Mutating a minibinder against a PD1-like protein from Halarsenatibacteraceae

A histidine offers a polar ring among the leucines, alanines and phenylalanines that make up much of this site. It lies on a strand of the target, a predicted DNA-binding protein with a PD1-like DNA-binding motif from Halarsenatibacteraceae. All structures and outcomes described here come from computation, not measurement.

The target, possibly one domain of the protein: MEYTQVERGRIYALRLEEGDELPETIEELAKMENISSALVLFLGGAEKGSQVVAGPESIEDSKIEPEVKKLPEISEAAGFGTIFPDEDDEPVLHLHAAFGHGEETITGCTRRGVPIWLTGEVIIMELLNHSASRQPDEESGFDLLNIH

The starting 70-residue binder: GHHSGSHLSFMEQMDIFLKMMVKFIQKLPYEKKMDFFLQAFDAFLKNLGNPNFEESLEKDLEKIFEKFKN

Predicted structure:
Amino acid sequence: MEYTQVERGRIYALRLEEGDELPETIEELAKMENISSALVLFLGGAEKGSQVVAGPESIEDSKIEPEVKKLPEISEAAGFGTIFPDEDDEPVLHLHAAFGHGEETITGCTRRGVPIWLTGEVIIMELLNHSASRQPDEESGFDLLNIH
Amino acid sequence: GHHSGSHLSFMEQMDIFLKMMVKFIQKLPYEKKMDFFLQAFDAFLKNLGNPNFEESLEKDLEKIFEKFKN
């Protein structure tokens, strides 16, 4: 286990609209406002065809391959995640959400793109005074949090 | 990761929470959804690592939901 203490910075409330997309719209705001790290909470509508990166945690196939599902219907979503800088100091959002329509619910990561349907609401809590970043990890194939 | 018995990984607990969250917010007026989510998120954090995570969280979310459904 690695850890560092952080301090709370600015808190943003924002409304997403049609034409906005996760994670891109939030990452663009983070660049514009110089937010390098944050806790992010999200709820809102997700368009039909949004790509949800989901899959079994499995190593039976001798490698990790995430499953990508496309939403068959417009869905109501709620999720949370983090922003940390990558190796190039670009803010990267890792947001995990559930997507519901009727009785059906799926969960996954939004990194492949989730266009907003109608509206979304986001709270961003900036994290300060740390050296954490996302670094590529060859074994898992994910960008893992690295604390210096 | 894979587990058995009463031990749930963080990702499994997160998935359970988010699925419950969506089901509750579908029943709330739009203007109450974020306030409910914030309180439910606090309940999620307080229940992490509980051997009875799902049952305990569900009871907490139901209590919170009752405050909002009116």
């Amino acid at each position: 286990m690695e850890y560092t203490q952080v301090e709370r910075g600015r808190i943003y409330a924002l409304r997403l609209e049609e034409g906005d997309e996760l994670p891109e719209t939030i990452e663009e705001l983070a660049k514009m406002e110089n937010i390098s790290s944050a806790l992010v909470l999200f709820l809102g509508g997700a368009e039909k065809g949004s790509q949800v990166v989901a899959g079994p945690e499995s190593i039976e196939d001798s490698k990790i391959e995430p499953e990508v599902k496309k939403l068959p219907e417009i869905s109501e979503a709620a999720g949370f995640g983090t922003i940390f800088p990558d190796e190039d100091d670009e803010p990267v959002l890792h947001l995990h959400a559930a997507f519901g329509h009727g009785e059906e619910t799926i969960t996954g990561c939004t990194r492949r793109g989730v266009p907003i349907w109608l509206t979304g609401e986001v709270i961003i809590m900036e994290l300060l005074n740390h050296s954490a970043s996302r670094q590529p990890d060859e074994e898992s194939g994910f960008d893992l949090l690295n604390i210096h | 990761g894979h587990h058995s018995g009463s031990h749930l990984s963080f990702m499994e607990q997160m998935d359970i929470f988010l699925k419950m969250m969506v089901k509750f917010i579908q029943k709330l007026p739009y203007e109450k959804k974020m306030d409910f989510f914030l309180q439910a998120f606090d309940a999620f954090l307080k229940n992490l690592g509980n051997p009875n995570f799902e049952e305990s969280l569900e009871k907490d979310l139901e209590k919170i939901f009752e405050k909002f459904k009116n």

The binder's first helix lies across target F80, H96 and A98, and its second covers target L41 and L43. Each mutant is made from the best design so far, the incumbent, and compared with it.

The first mutant changes K to L at position 33, where the binder's lysine rests on target L43 and forms a salt bridge with target E76. The modelled interaction gets weaker, and no reliable pose emerges. Leucine cannot pair with a carboxylate, so the missing salt bridge is a likely cause.

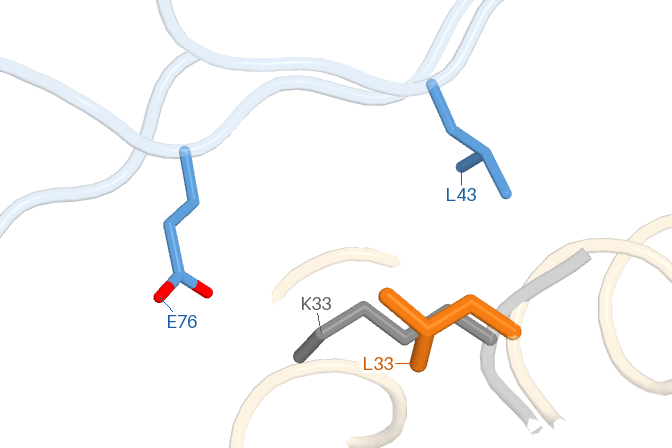
K to L at position 33 near target L43 and E76, with the old side chain gray, the new one orange and target residues blue. Dashes in these pictures mark polar contacts in a single prediction; a bond that most other predictions lack is treated as absent in the text.

Next comes F to M at position 41, whose ring lies against target L41 and F80. This mutant is inferior by the score. Methionine keeps only the F80 contact, and binder F44 loses its own contact with F80. A flexible chain probably fills this space less well than a flat ring.

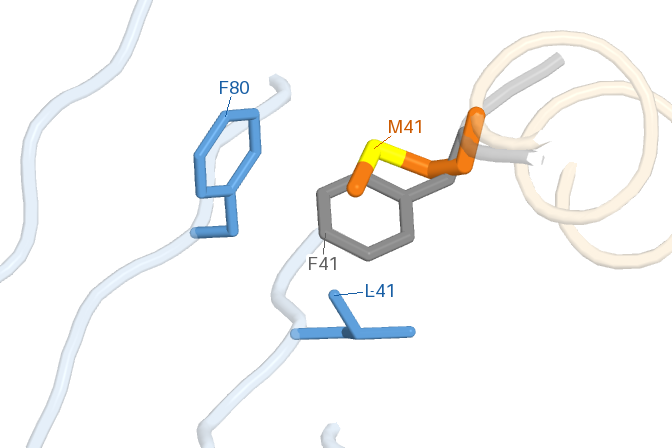
F to M at position 41, beside target L41 and F80.

One mutant combines L to E at position 18 with M to A at position 21, both in the first helix. The leucine covers target G79, F80, H96, A97 and A98, while the methionine only grazes target A78. The pair is predicted to be beneficial and enters the incumbent. Glutamate keeps the leucine's contacts and adds a hydrogen bond to H96, while alanine makes no lasting contact. The bond may help, but the two mutations cannot be credited separately.

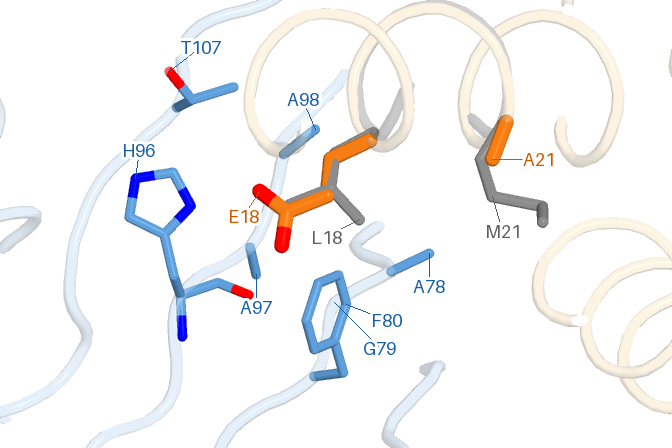
L to E at position 18 and M to A at position 21, with target A78, F80 and H96.

Further along that helix is Q to M at position 26, where glutamine touches target E76 and G100. The modelled interaction gets stronger, and the incumbent takes on M26. Methionine retains both contacts and also reaches target H101, plausibly extending the buried surface.

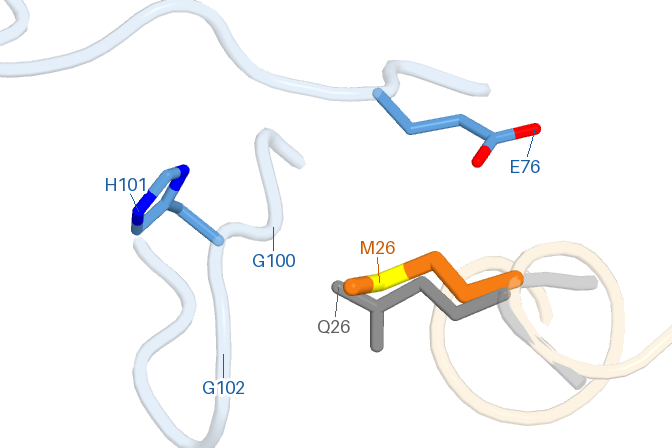
Q to M at position 26, near target E76, G100 and H101.

Another mutant pairs E to Y at position 18 with K to H at position 19. The glutamate bonds to target H96, and the lysine leans on target T107. The result is far less likely to bind, by the model, and has no dependable pose. Tyrosine may be too bulky here, though histidine could share the blame.

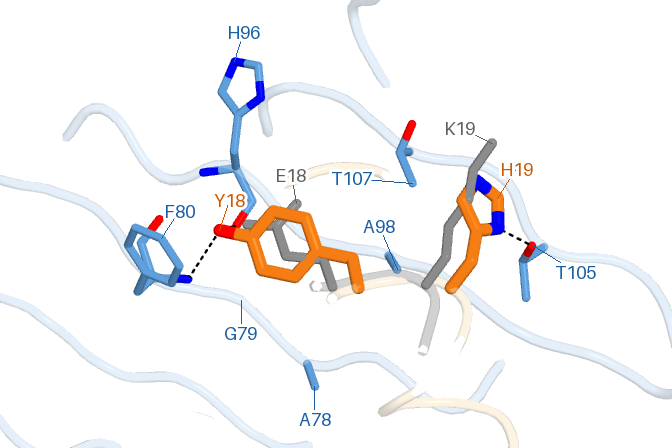
E to Y at position 18 and K to H at position 19, with target F80, H96 and T107.

E to L at position 18 is then tried with V to L at position 22. The glutamate is H96's bonding partner, and the valine touches target E76, A77, A78 and A98. Together they are predicted to be neutral, so the incumbent stays. Binder L18 packs without the hydrogen bond, and L22 trades A78 for target F99. The bond appears dispensable in this combination.

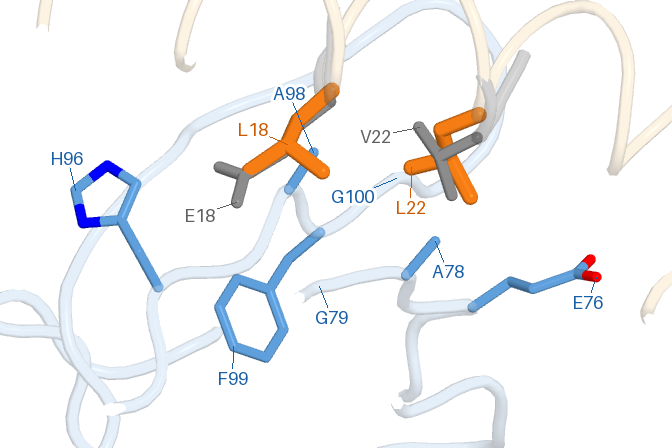
E to L at position 18 and V to L at position 22, with target A78, H96, A98 and F99.

D to S at position 15 replaces an aspartate that hydrogen-bonds to target H96 and T107. The modelled interaction is essentially unchanged, and D15 stays. Serine touches T107 but makes neither bond, suggesting that these bonds add little.

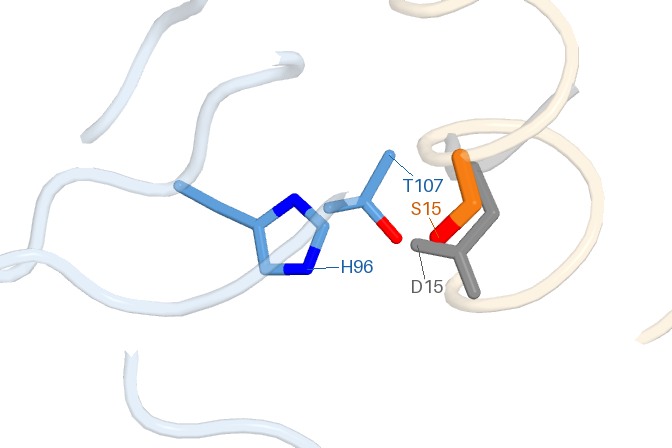
D to S at position 15, beside target H96 and T107.

In the third helix, S to A at position 56 alters a residue with no persistent target contact. The mutant is level with the incumbent by the score and is set aside. Alanine also stays clear of the target, which probably explains the tie.

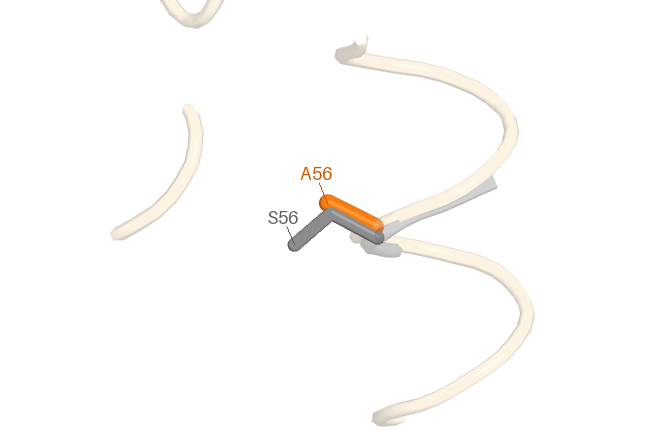
S to A at position 56, with no target residue close enough to draw.

K to S at position 19 shortens the lysine lying on target T107. This is predicted to be neutral, and lysine is retained. Serine merely brushes target A98, T105 and T107, so the long chain seems to contribute little.

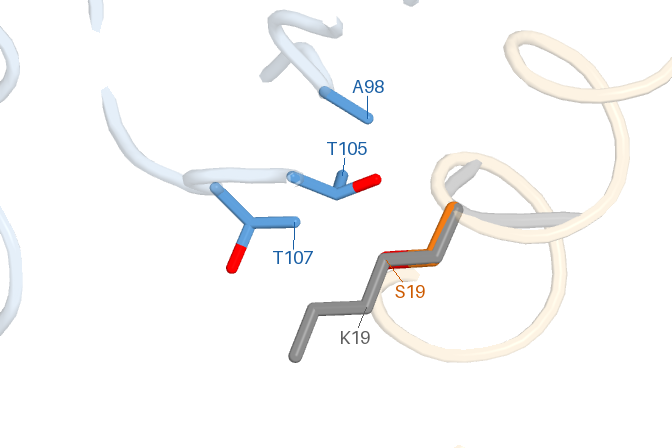
K to S at position 19, near target A98, T105 and T107.

In the second helix, F to W at position 37 enlarges a ring that covers target L41, L43, A78 and G79. The mutant is about as likely to bind, by the model, and F37 remains. Tryptophan keeps those contacts and hydrogen-bonds to the backbone of target F42. Binder E18, V22 and I25 each give up a contact, perhaps cancelling the gain.

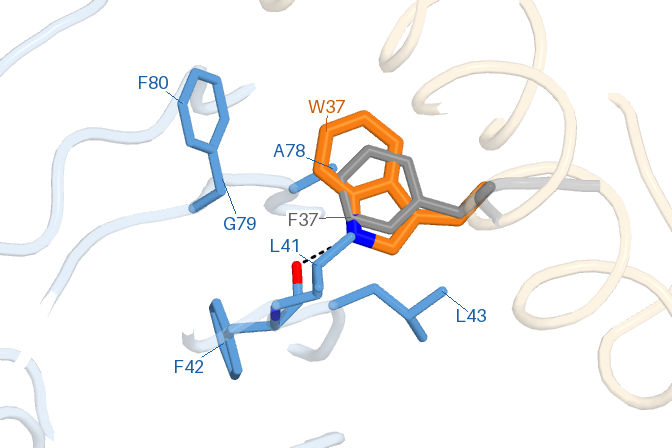
F to W at position 37, with target L41, F42, L43, A78 and G79.

F to R at position 41 replaces the ring that, in this incumbent, touches target L39, L41 and F80. The modelled interaction gets much weaker. Arginine only skims L41, and binder F10 and E18 lose touch with F80. A charged group is probably ill suited to this nonpolar patch.

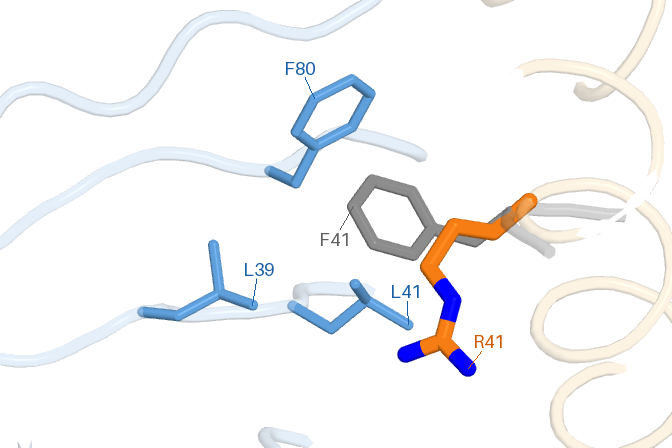
F to R at position 41, near target L39, L41 and F80.

E to F at position 18 exchanges the glutamate that lies over target G79 and A98 and bonds to H96. The mutation is predicted to be strongly deleterious, leaving no trustworthy pose. Since leucine can sit here without the bond, the likelier problem is an aromatic ring crowding the target's strands, as suspected for tyrosine.

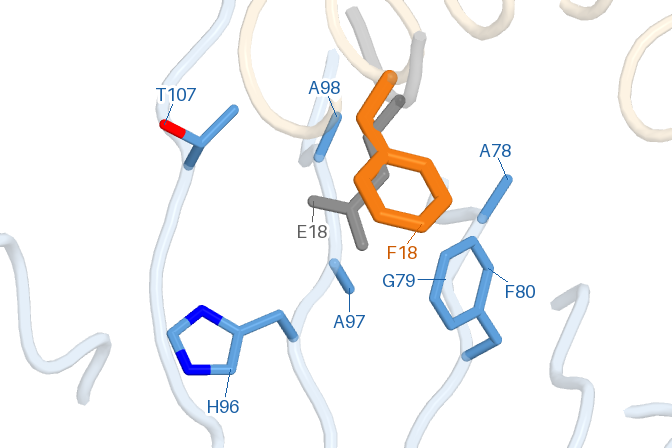
E to F at position 18, with target G79, F80, H96 and A98.

M to E at position 14 comes together with F to I at position 44. Both original residues touch target F80, and the methionine also meets H96. The mutant is far inferior by the score, and its placement is uncertain. A charge beside F80, the loss of an aromatic partner, or both could be responsible.

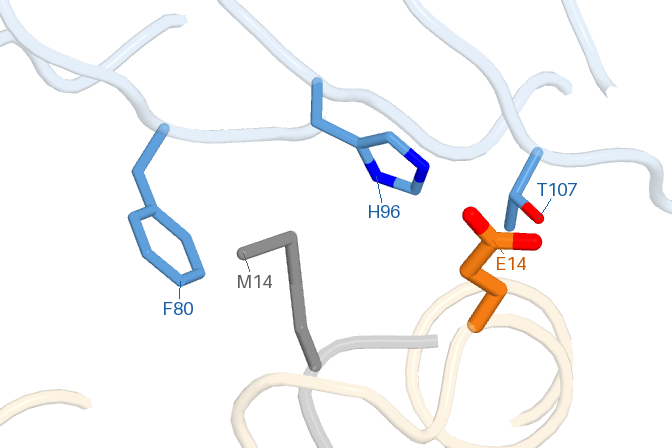
M to E at position 14, laid onto the earlier design's pose, near target F80 and H96.

L to F at position 38 enlarges a side chain in faint contact with target L41 and I123. Binding becomes much less likely, by the model. The ring does settle against both residues, but binder F41 loses target L39 and binder I25 loses target E76. The extra bulk may displace neighbouring packing, though these small shifts hardly explain so large a drop.

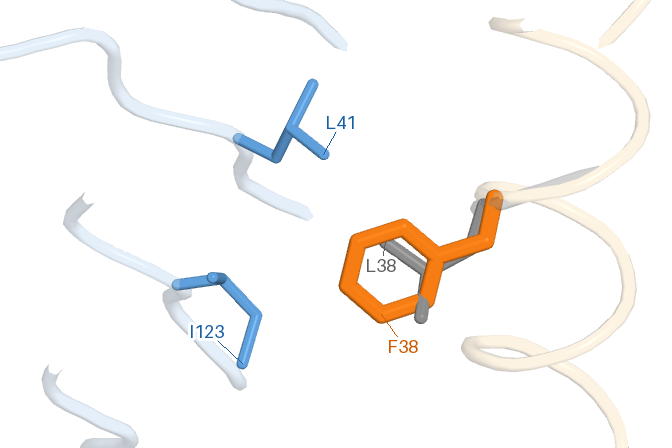
L to F at position 38, beside target L41 and I123.

F to W at position 41 swaps the ring on target L39, L41 and F80 for a larger one. This is predicted to be deleterious. Tryptophan touches the same residues, so the contacts do not explain the outcome. Taken with methionine and arginine, it suggests a preference for phenylalanine's size and shape.

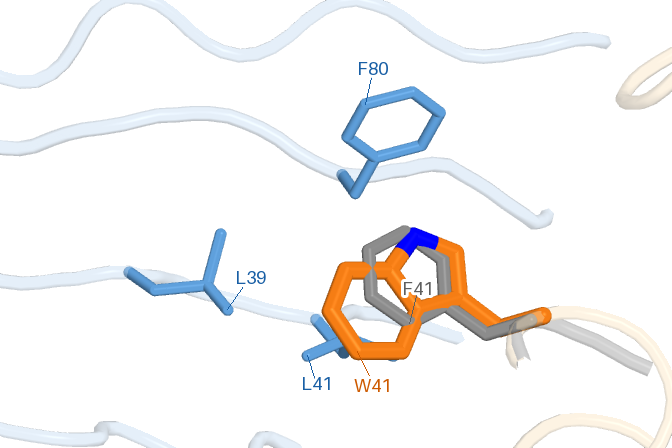
F to W at position 41, with target L39, L41 and F80.

M to Q at position 14 changes the methionine lying against target F80 and H96. The mutant is superior by the score and becomes the incumbent. Glutamine keeps both contacts and hydrogen-bonds to the backbone of F80, while binder E18 exchanges its packing on F80 for a backbone bond too. An uncharged amide probably suits this spot because it can both pack and satisfy the strand's polar backbone.

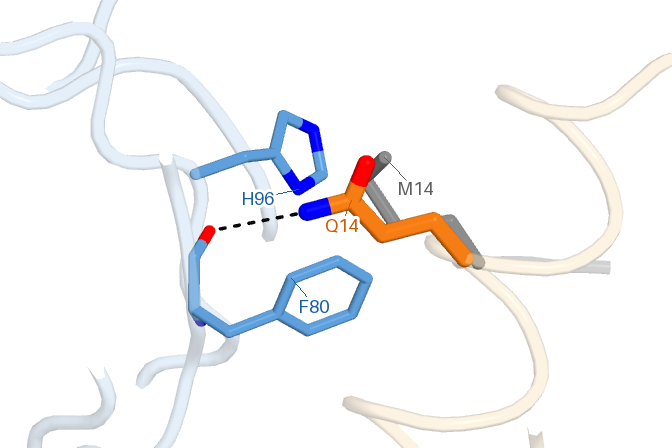
M to Q at position 14, beside target F80 and H96.

Y to F at position 30 removes the hydroxyl from a tyrosine that rests on target T119 and bonds to target E121. The modelled interaction holds steady, and Y30 is kept. Phenylalanine packs against both residues, so the ring alone seems sufficient.

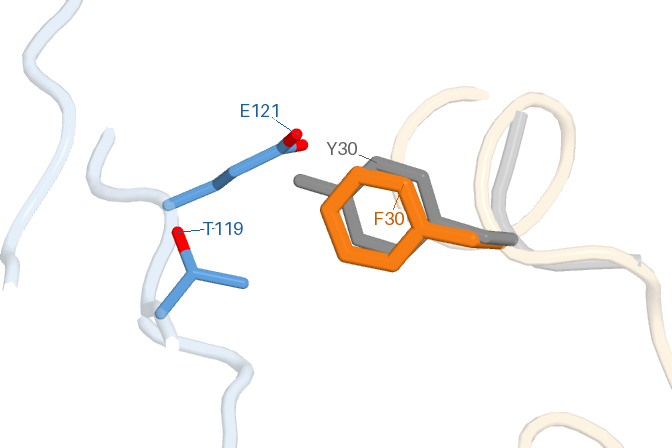
Y to F at position 30, near target T119 and E121.

F to L at position 17 is combined with E to L at position 18. The phenylalanine touches target F80, and the glutamate bonds to H96 and the F80 backbone. The modelled interaction gets weaker. Binder L17 scarcely reaches F80, and L18 packs but makes neither bond. Either loss could account for the result.

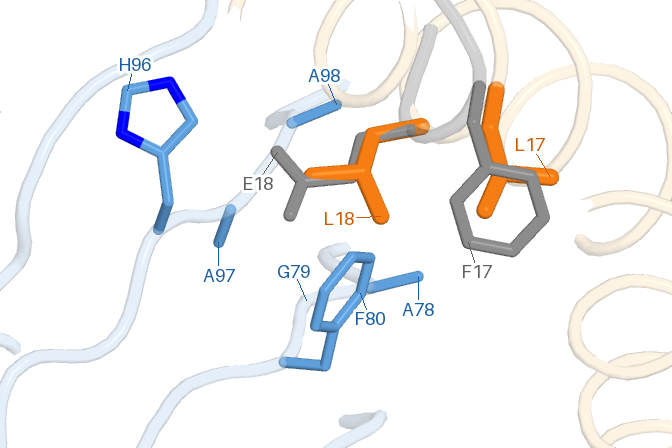
F to L at position 17 and E to L at position 18, with target G79, F80 and H96.

The best design overall therefore carries Q14, E18, A21 and M26. It is far superior to the start by the score, and its interface is predicted with confidence.

Its sequence: GHHSGSHLSFMEQQDIFEKMAVKFIMKLPYEKKMDFFLQAFDAFLKNLGNPNFEESLEKDLEKIFEKFKN

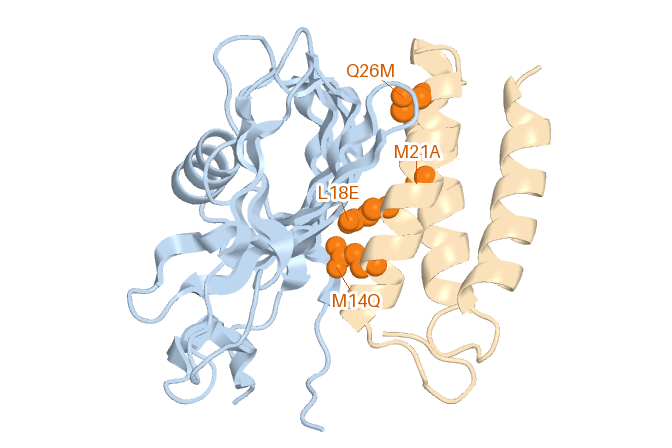
The final complex, with the target pale blue, the binder pale orange and the side chains that differ from the start as orange spheres.

The predictions favor a binder that surrounds target F80 with nonpolar packing while hydrogen-bonding to its backbone and to H96. On the first helix, that means glutamine at position 14, glutamate at 18 (gained together with alanine at 21) and methionine at 26, reaching toward target H101. On the second, they favor lysine at 33 for target E76, phenylalanine or tryptophan at 37 over target L41 and L43, and phenylalanine at 41. Binder F17 and F44 are worth keeping, though neither was mutated alone, while positions 15, 19, 30 and 56 tolerate the substitutions tried. The changes to avoid, by the model, are an aromatic ring at 18, phenylalanine at 38, leucine at 33, and methionine, tryptophan or especially arginine at 41.